Fitting a minibinder to a Ruegeria Hint domain

How do you grip a surface where greasy side chains sit right beside charged ones? That is the problem posed by this site on a Hedgehog/Intein (Hint) domain-containing protein from Ruegeria. A binder has to cover the hydrophobic parts while leaving the polar groups either a partner or access to water. Every structure and binding effect described here comes from prediction, not measurement.

The target sequence: MPGTSYVKISGSNAGSSPYTDYITCFGPGTRIDTDDGDVDVQNLAKGQRVWTRDGGLQPILWIGTTEVHGFGPFAPVVIEASAIGNTHELVVSQQHRILIQSPATDMLFGSSEVFVAAKHLCGLPGVSIRETDRITYTHFMFDRHHIVRSNGALTESYYYGDIAKNALSSPQRAEILALFPSVEDINTAFQHTAVATIGAQEASVLRAYL

The starting minibinder, 76 residues long: SDEIERLLRRAAREGKLSRRRARKILRDFRAYFRKYGEGQSPEVQQMIVRMYKEAIDLYAEAFAQGIYDADDLADQ

This is the structural model for those sequences.
């Protein structure tokens, strides 16, 4: 988006230019389970070991932030405590994938669990979009896609396969690409969790059963 | 069992579902019925069929309301 004020406010190329409306990230107040207890996402650092459901404790290989005006597609989804079984209010971007586990997902989709973009959970009690003048989003990444716990909910880490469409700055994209210089590293980075992602229609149907 | 397939084919033909969606629902139904319906009483089997009829109606309602991703329309 040419001329976005976000670039000027942050003063950094890291948050300079979301040219797409696709962003997968955690908002402030979200705490991540780590080997050092629950840590606010904004206090995570490269090398910190995060609990993952599918890989145990894993070190963060990359972490970055983007500050945006939280309107339209950049407005966060706010999930009240308990709305999806989370223990505390969870704040994520609209495209961030959240793991939903239910007998209904087994009936509808053939799996006891699925990923759902947070925006498709809007319509459930306690799940809504909250526009805000300014929000700082955090992305963090491992050597591959993992499932982490954030405010008691199971959610995705940043997936390398989304790098081309995600609203990262050019410097941030370059940093991530540099982490995987070999074909083997790239193959690992493209490893997705075994959990399928459902889309808007499937999520609309699923909500009737939740 | 072939009742769900007929409903899905009709819904796709009538433009109430995409062909891709109809095929996926059918695969999911068959897998679910094989896992939980085969060997069960006729009452349990009919319950499963009713659950999928309700799901198909919900999918059709979502489609009519314009709720879909680009992938939902790939076979349109």
């Amino acid at each position: 988006m040419p001329g976005t004020s976000y670039v000027k406010i942050s003063g950094s190329n890291a948050g300079s230019s979301p040219y797409t409306d696709y962003i997968t990230c955690f908002g402030p107040g979200t705490r991540i389970d780590t080997d050092d207890g629950d840590v606010d996402v904004q206090n995570l650092a490269k090398g910190q070991r995060v609990w993952t459901r599918d890989g145990g404790l894993q070190p963060i290989l990359w972490i970055g932030t983007t500050e945006v005006h939280g309107f339209g597609p950049f407005a966060p989804v706010v999930i009240e405590a308990s709305a999806i079984g989370n223990t505390h209010e969870l704040v994520v971007s609209q495209q961030h994938r959240i793991l939903i586990q239910s007998p209904a997902t087994d009936m509808l989709f053939g799996s006891s669990e699925v990923f759902v973009a947070a925006k498709h959970l809007c319509g459930l009690p306690g799940v809504s979009i909250r526009e805000t003048d300014r929000i700082t989003y955090t992305h963090f990444m491992f050597d591959r896609h993992h499932i982490v716990r954030s405010n008691g909910a199971l959610t995705e880490s940043y997936y390398y396969g989304d790098i081309a469409k995600n609203a990262l700055s050019s410097p941030q994209r370059a940093e991530i690409l540099a982490l995987f210089p070999s074909v083997e590293d790239i193959n690992t980075a493209f490893q997705h969790t075994a959990v399928a992602t459902i889309g808007a229609q499937e999520a609309s149907v699923l909500r009737a059963y939740l | 069992s072939d009742e769900i397939e007929r409903l899905l084919r009709r819904a796709a033909r009538e433009g109430k579902l995409s062909r891709r969606r109809a095929r996926k629902i059918l695969r999911d139904f068959r897998a679910y019925f094989r896992k939980y319906g085969e060997g069960q009483s006729p009452e349990v089997q009919q319950m499963i069929v009713r659950m999928y009829k309700e799901a198909i109606d919900l999918y059709a309602e979502a489609f009519a309301q314009g709720i879909y991703d680009a992938d939902d329309l790939a076979d349109q």

The site has two largely helical stretches, one from Asp106 to Gly110 and the other from Ala200 to Tyr209. At the first, the binder's Tyr32, Met51 and Tyr52 gather around target Met107. At the second, binder Leu58 and Tyr59 rest against target Val205, while binder Arg21 and Lys24 form salt bridges with target Glu202. All substitutions are in the binder, and each variant is built on and compared with the current lead, initially this starting design.

Does Y52W/A55M/Y59N weaken the interaction? Yes, the prediction is far weaker. In helix 3, Tyr52 hydrogen-bonds to the backbone of target Met107, Ala55 grazes target Leu108, Val205 and Tyr209, and Tyr59 covers target Gln201, Glu202 and Val205. The variant has no reliable binding mode. Crowding at 52 and 55 or the lost ring at 59 could be responsible.

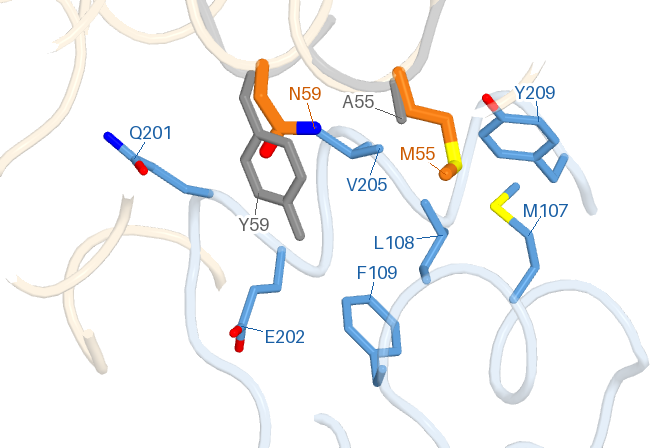
Y59N and A55M laid onto the earlier pose, with old side chains gray, new ones orange and target residues, including Leu108, Glu202 and Val205, blue. Only one of the repeated predictions is pictured each time, with dashes for its possible hydrogen bonds; the description keeps to bonds found in a majority of the models.

Does A55W help or harm binding? It harms predicted binding severely. Alanine's methyl group already brushes target Leu108, Val205 and Tyr209, and with tryptophan the binder cannot be placed with confidence. The surroundings are hydrophobic, but probably too tight for an indole.

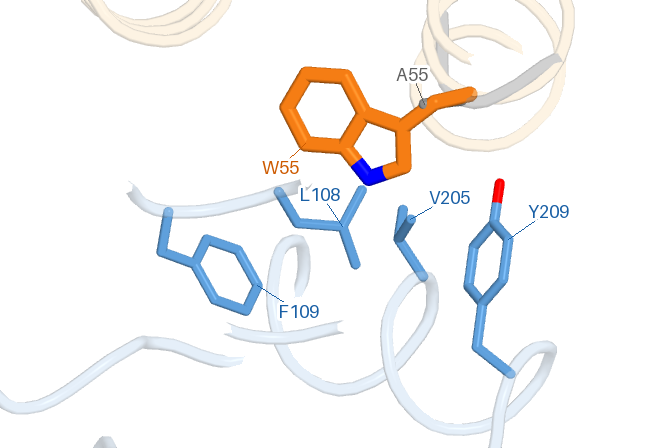
A55W laid onto the earlier pose, among target Leu108, Phe109, Val205 and Tyr209.

Should A31R/Y59F/F63R go into affinity maturation? Yes; it boosts predicted binding and becomes the current lead. Ala31 in helix 2 has no steady contact, whereas Arg31 forms a salt bridge with target Asp106, hydrogen-bonds to the backbone of Asp106 and Met107, and lies against Gly110. Phe59 keeps the tyrosine's partners, and position 63 only skims target Gln201 either way. Binder Asp69 also gains contact with Gln201. A long cation reaching an acidic edge is an appealing explanation, though Arg31 is not tested alone.

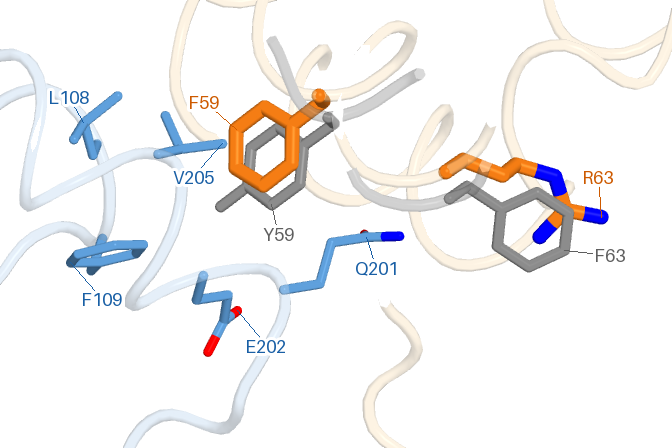
Y59F and F63R, with target Gln201, Glu202 and Val205.

Does Y68F/D69I loosen the complex? Yes, the modelled interaction is much weaker. In the binder's loop, Tyr68 makes only glancing contact, but Asp69 hydrogen-bonds to the backbone of target Ala200 and Gln201, despite the like charge of nearby Glu202. Isoleucine cannot make side-chain hydrogen bonds, which may be why no convincing complex emerges, although the missing tyrosine hydroxyl could also matter.

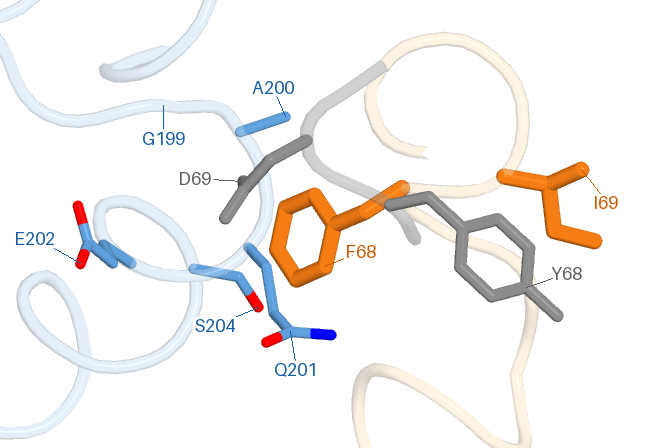
D69I and Y68F laid onto the earlier pose, near target Gly199, Ala200, Gln201 and Glu202.

Is Q40E/D72Y a help or a hindrance? It helps in the prediction, and both loop substitutions join the current lead. Position 40 has no steady target contact before or after. Tyr72 reaches target Gly199, which Asp72 does not, while binder Asp69 loses its contact with Gly199 and its hydrogen bond to Ala200. A flat ring may suit the exposed backbone of a glycine, but its effect cannot be separated from that of Glu40.

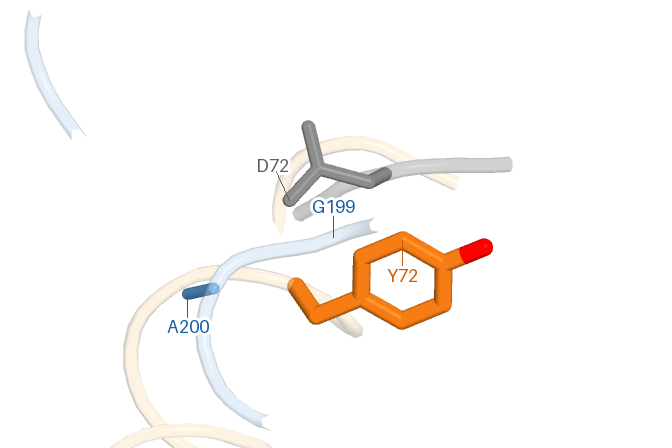
D72Y near target Gly199 and Ala200, with the old binder laid onto the new pose.

Should K24H be carried forward? No; it is predicted to undermine binding badly. In the current lead, Lys24 of helix 2 only brushes target Leu108, Phe109 and Glu202, yet histidine leaves the binder without a dependable placement. Such light contacts hardly explain so large a loss, though a positive charge near Glu202 may matter.

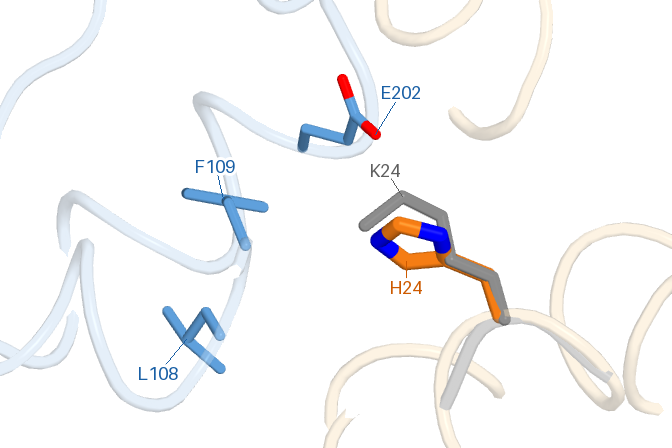
K24H laid onto the earlier pose, beside target Leu108, Phe109 and Glu202.

Does F59W/I67D/Y72D weaken the interaction? No, the computed interaction is essentially unaffected, and the current lead stays. Trp59 keeps the phenylalanine's partners and adds target Phe109. In the loop, Asp67 retains isoleucine's contact with target Gln201 but not Ala200, and Asp72 lets go of Gly199. Gains and losses may cancel.

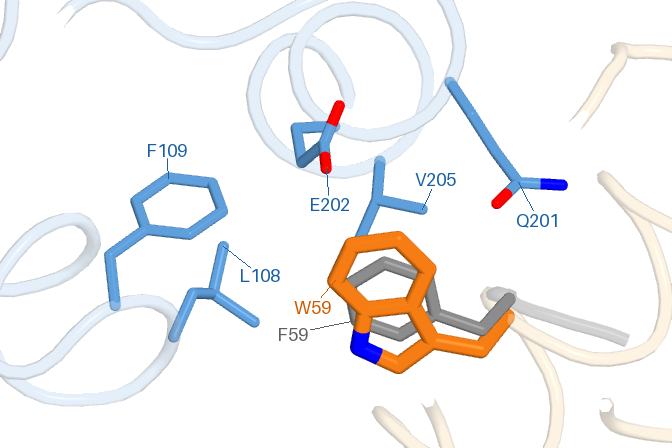
F59W with target Phe109, Gln201, Glu202 and Val205.

Does M51Q/Y68V help or harm? It does great harm to predicted binding. Met51 in helix 3 leans on target Met107, and Tyr68 grazes target Gln201. Neither replacement holds a steady contact, and the binder sits differently. A polar amide is plausibly a poor partner for methionine, though Val68 may share the blame.

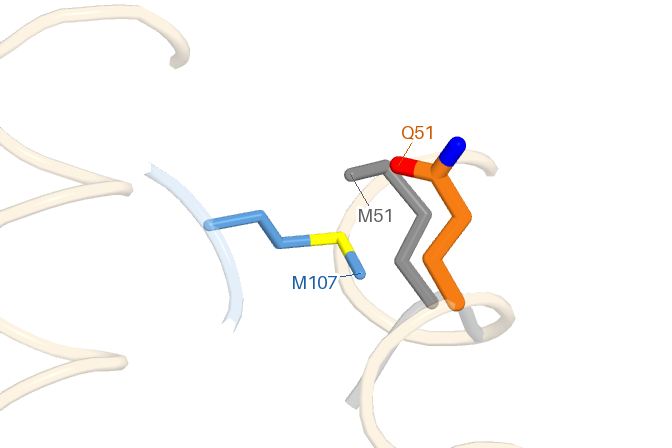
M51Q and target Met107.

Does M51I belong in affinity maturation? No; it lowers predicted binding. Isoleucine meets target Met107 just as methionine does, so the contacts do not explain the decline. Perhaps a flexible, unbranched chain fits this spot more closely than a branched one.

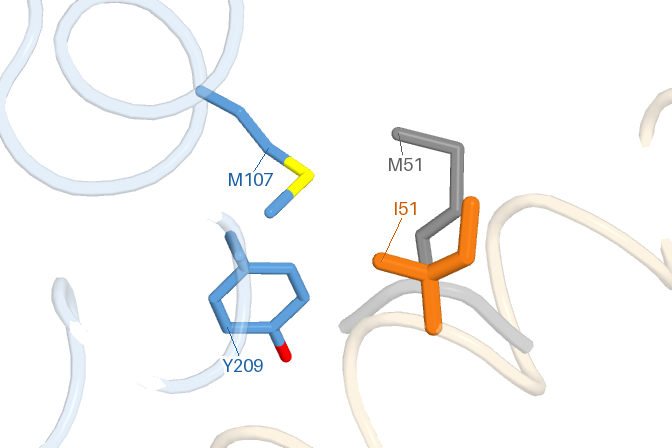
M51I with target Met107 and Tyr209.

Does R21H/F59P weaken the binder's hold? Yes, drastically, according to the prediction. Arg21 in helix 2 hydrogen-bonds to target Gln201 and pairs with Glu202, while Phe59 covers both of these and Val205. The variant finds no trustworthy docking position. Histidine is shorter than arginine and mostly neutral, and proline tends to disrupt helices, so either could be the cause.

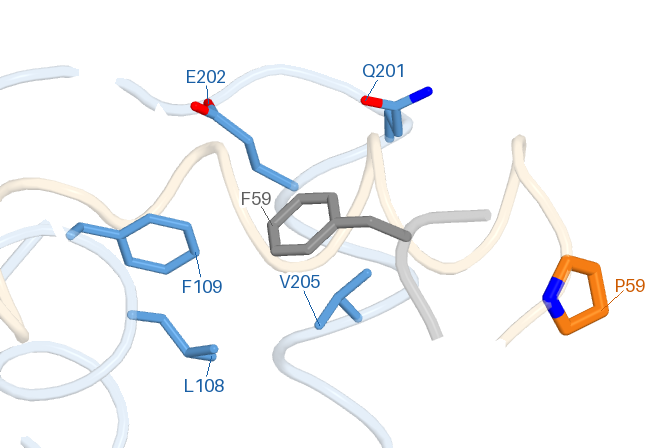
F59P laid onto the earlier pose, by target Gln201, Glu202 and Val205.

Is R31H/F59N good or bad for binding? Very bad, as modelled, with no credible complex to inspect. In the current lead, Arg31 hydrogen-bonds to the backbone of target Asp106 and touches Gly110, and Phe59 shields target Val205. Histidine probably lacks the reach and asparagine the hydrophobic surface, so both halves of the interface may suffer.

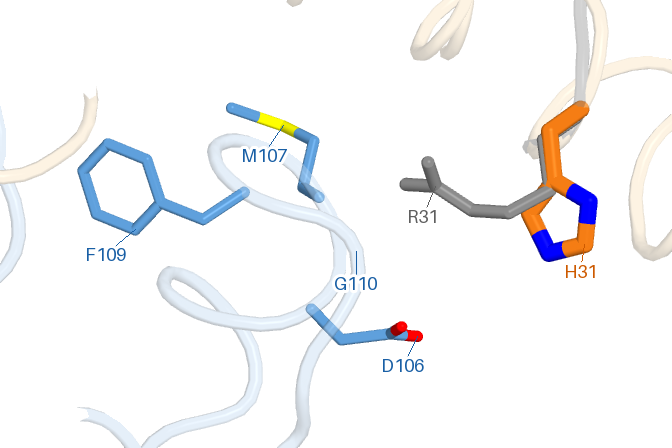
R31H laid onto the earlier pose, near target Asp106, Met107 and Gly110.

Should R21K be kept? No; predicted binding falls sharply. Lysine preserves the salt bridge with target Glu202, but loses arginine's close packing against that residue and its hydrogen bond to Gln201, and the binder shifts. Charge alone is apparently not enough. Arginine's broad guanidinium group can engage neighbouring residues together in a way that lysine's amine may not.

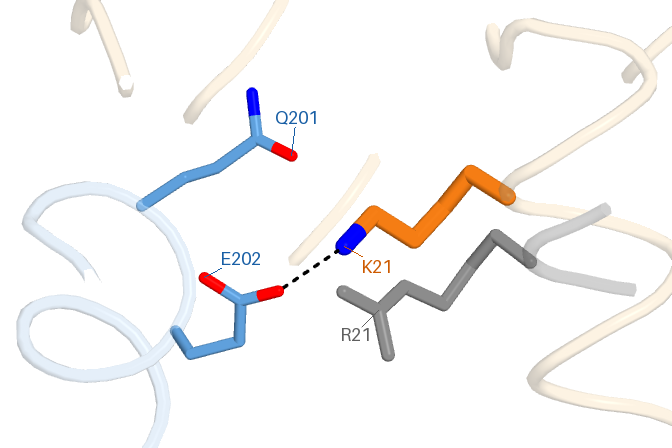
R21K with target Gln201 and Glu202.

Does R21Y weaken the interaction? Yes, the predicted loss is large. Tyrosine lies against target Glu202 and hydrogen-bonds to it, but the salt bridge and the bond to Gln201 are gone. Binder Leu58 also loses touch with target Ala208. Read alongside the lysine result, this suggests that position 21 needs charge, packing and hydrogen bonding together.

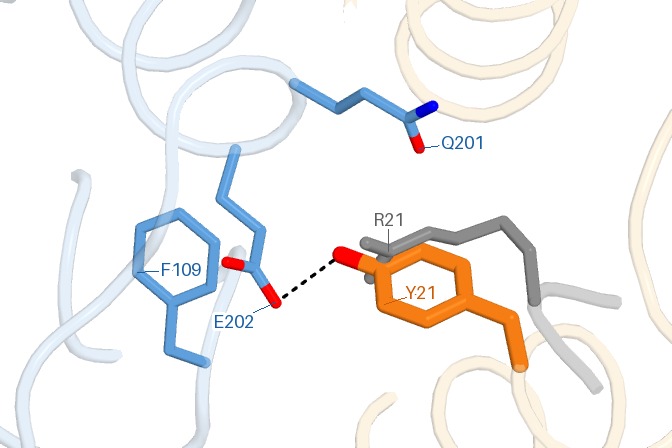
R21Y with target Phe109, Gln201 and Glu202.

Does Y32L help or harm the binder? It harms modelled binding greatly. Leucine still meets target Met107 from helix 2, but the binder's Arg31 loses its bond to the Asp106 backbone, its Tyr52 loses packing against Met107, and its Leu58 leaves Ala208. A new salt bridge from binder Lys35 to target Asp106 and a contact from binder Ala62 to target Gln201 do not compensate. The tyrosine ring may help hold the wider interface in register.

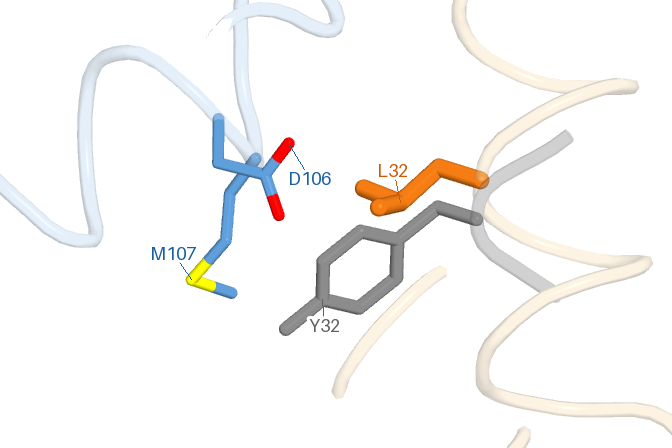
Y32L with target Asp106 and Met107.

Should K24L go into affinity maturation? No; it is expected to undermine binding severely. Leucine might seem a match for target Leu108 and Phe109, which the lysine skims, but the binder's placement becomes uncertain. Like histidine, it gives up length and a dependable positive charge near target Glu202, a possible common cause.

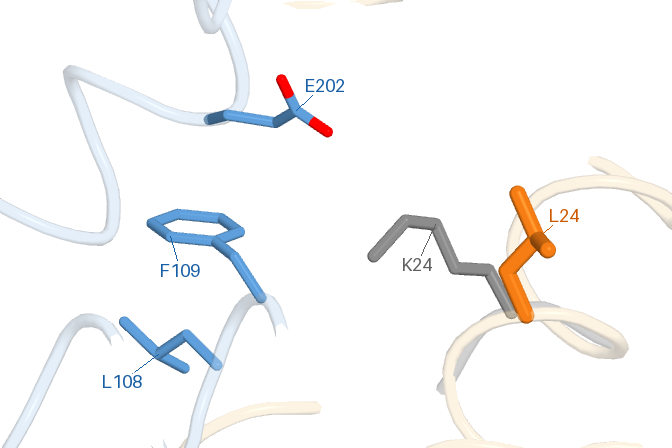
K24L laid onto the earlier pose, beside target Leu108, Phe109 and Glu202.

Does K24A/F59M loosen the interaction? Yes, it is computed to be far weaker, with no well-defined complex. Alanine removes the charge near target Glu202, and methionine replaces the ring over target Gln201, Glu202 and Val205. Since other replacements of Lys24 are so damaging alone, this says little about Met59 itself.

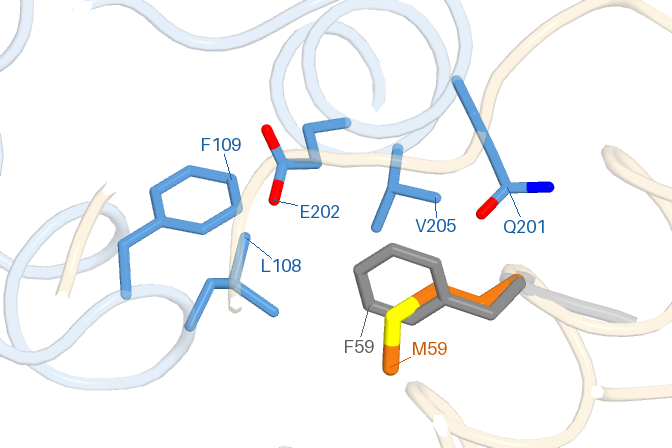
F59M laid onto the earlier pose, by target Gln201, Glu202 and Val205.

Does F59Y/I67S/Y72L help or hurt? It hurts predicted binding. Tyr59 keeps target Glu202 and Val205 but loses Gln201, as does the hydrogen bond from binder Arg21. Ser67 gives up isoleucine's contacts with target Ala200 and Gln201, and Leu72 no longer holds Gly199. Several losses converge on Gln201, which may explain the decline, though no single substitution can be blamed.

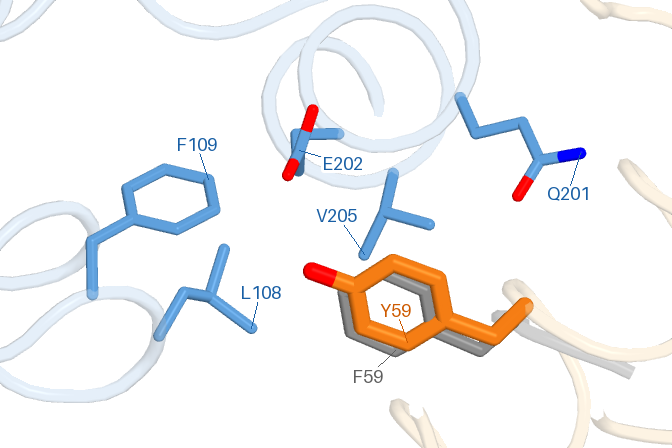
F59Y with target Gln201, Glu202 and Val205.

Should D28N be carried forward? Yes; it boosts predicted binding and joins the current lead. Asp28 in helix 2 rests against target Phe109. Asparagine keeps that contact and adds a hydrogen bond to the backbone of target Leu108. The side chains are nearly the same size, but the amide can donate to a backbone carbonyl, and it probably costs less than a charge to bury beside a hydrophobic ring.

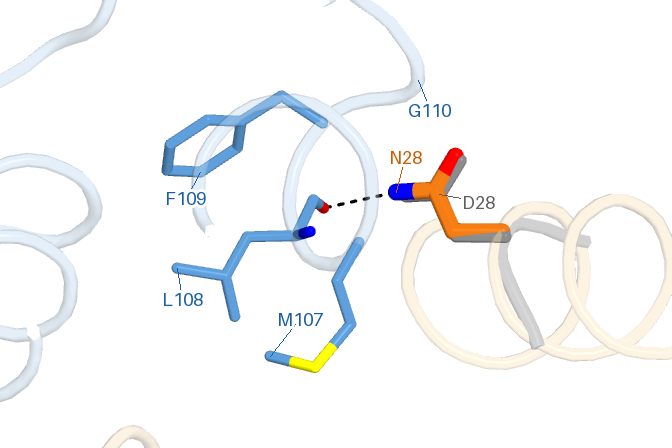
D28N with target Met107, Leu108, Phe109 and Gly110.

The best design overall therefore carries D28N/A31R/Q40E/Y59F/F63R/D72Y. It is predicted to bind far better than the starting design, and its interface is modelled with confidence.

Its sequence: SDEIERLLRRAAREGKLSRRRARKILRNFRRYFRKYGEGESPEVQQMIVRMYKEAIDLFAEARAQGIYDADYLADQ

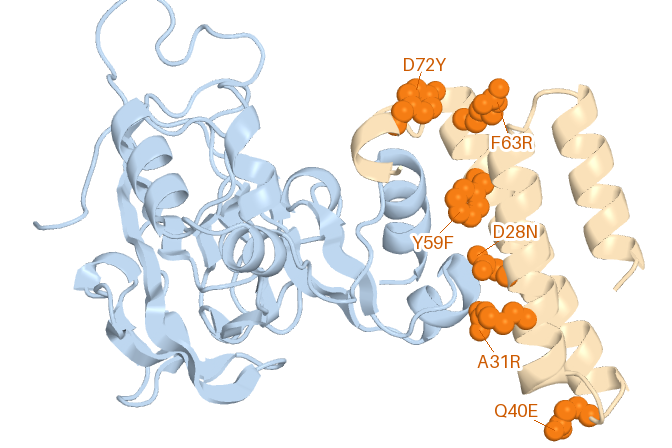
The whole final complex, with the target pale blue, the binder pale orange and side chains that differ from the start as orange spheres.

So what does this target want from a binder? Along its Asp106 to Gly110 stretch, the predictions favor hydrogen bonds to the backbone combined with close packing around Met107. The binder's Asn28, Arg31 and Tyr52 supply the bonds, and its Tyr32, Met51 and Tyr52 supply the packing. Single substitutions support a neutral amide over an acid at 28, tyrosine over leucine at 32 and methionine over isoleucine at 51. The case for arginine at 31 rests on combined changes.

Along the target's Ala200 to Tyr209 stretch, the predictions favor binder Arg21 engaging both Gln201 and Glu202, with Lys24 kept nearby. Binder Leu58 covers the hydrophobic Val205, Ala208 and Tyr209, beside an aromatic ring at 59, where phenylalanine is retained and tryptophan appears tolerable. In the binder's loop, Ile67 and Asp69 stay against target Gln201, though neither is tested alone. The changes to avoid are a bulky ring at 55, the loss of Arg21 or Lys24, and swaps that keep a side chain's charge or greasiness while sacrificing the shape that seems to make it fit.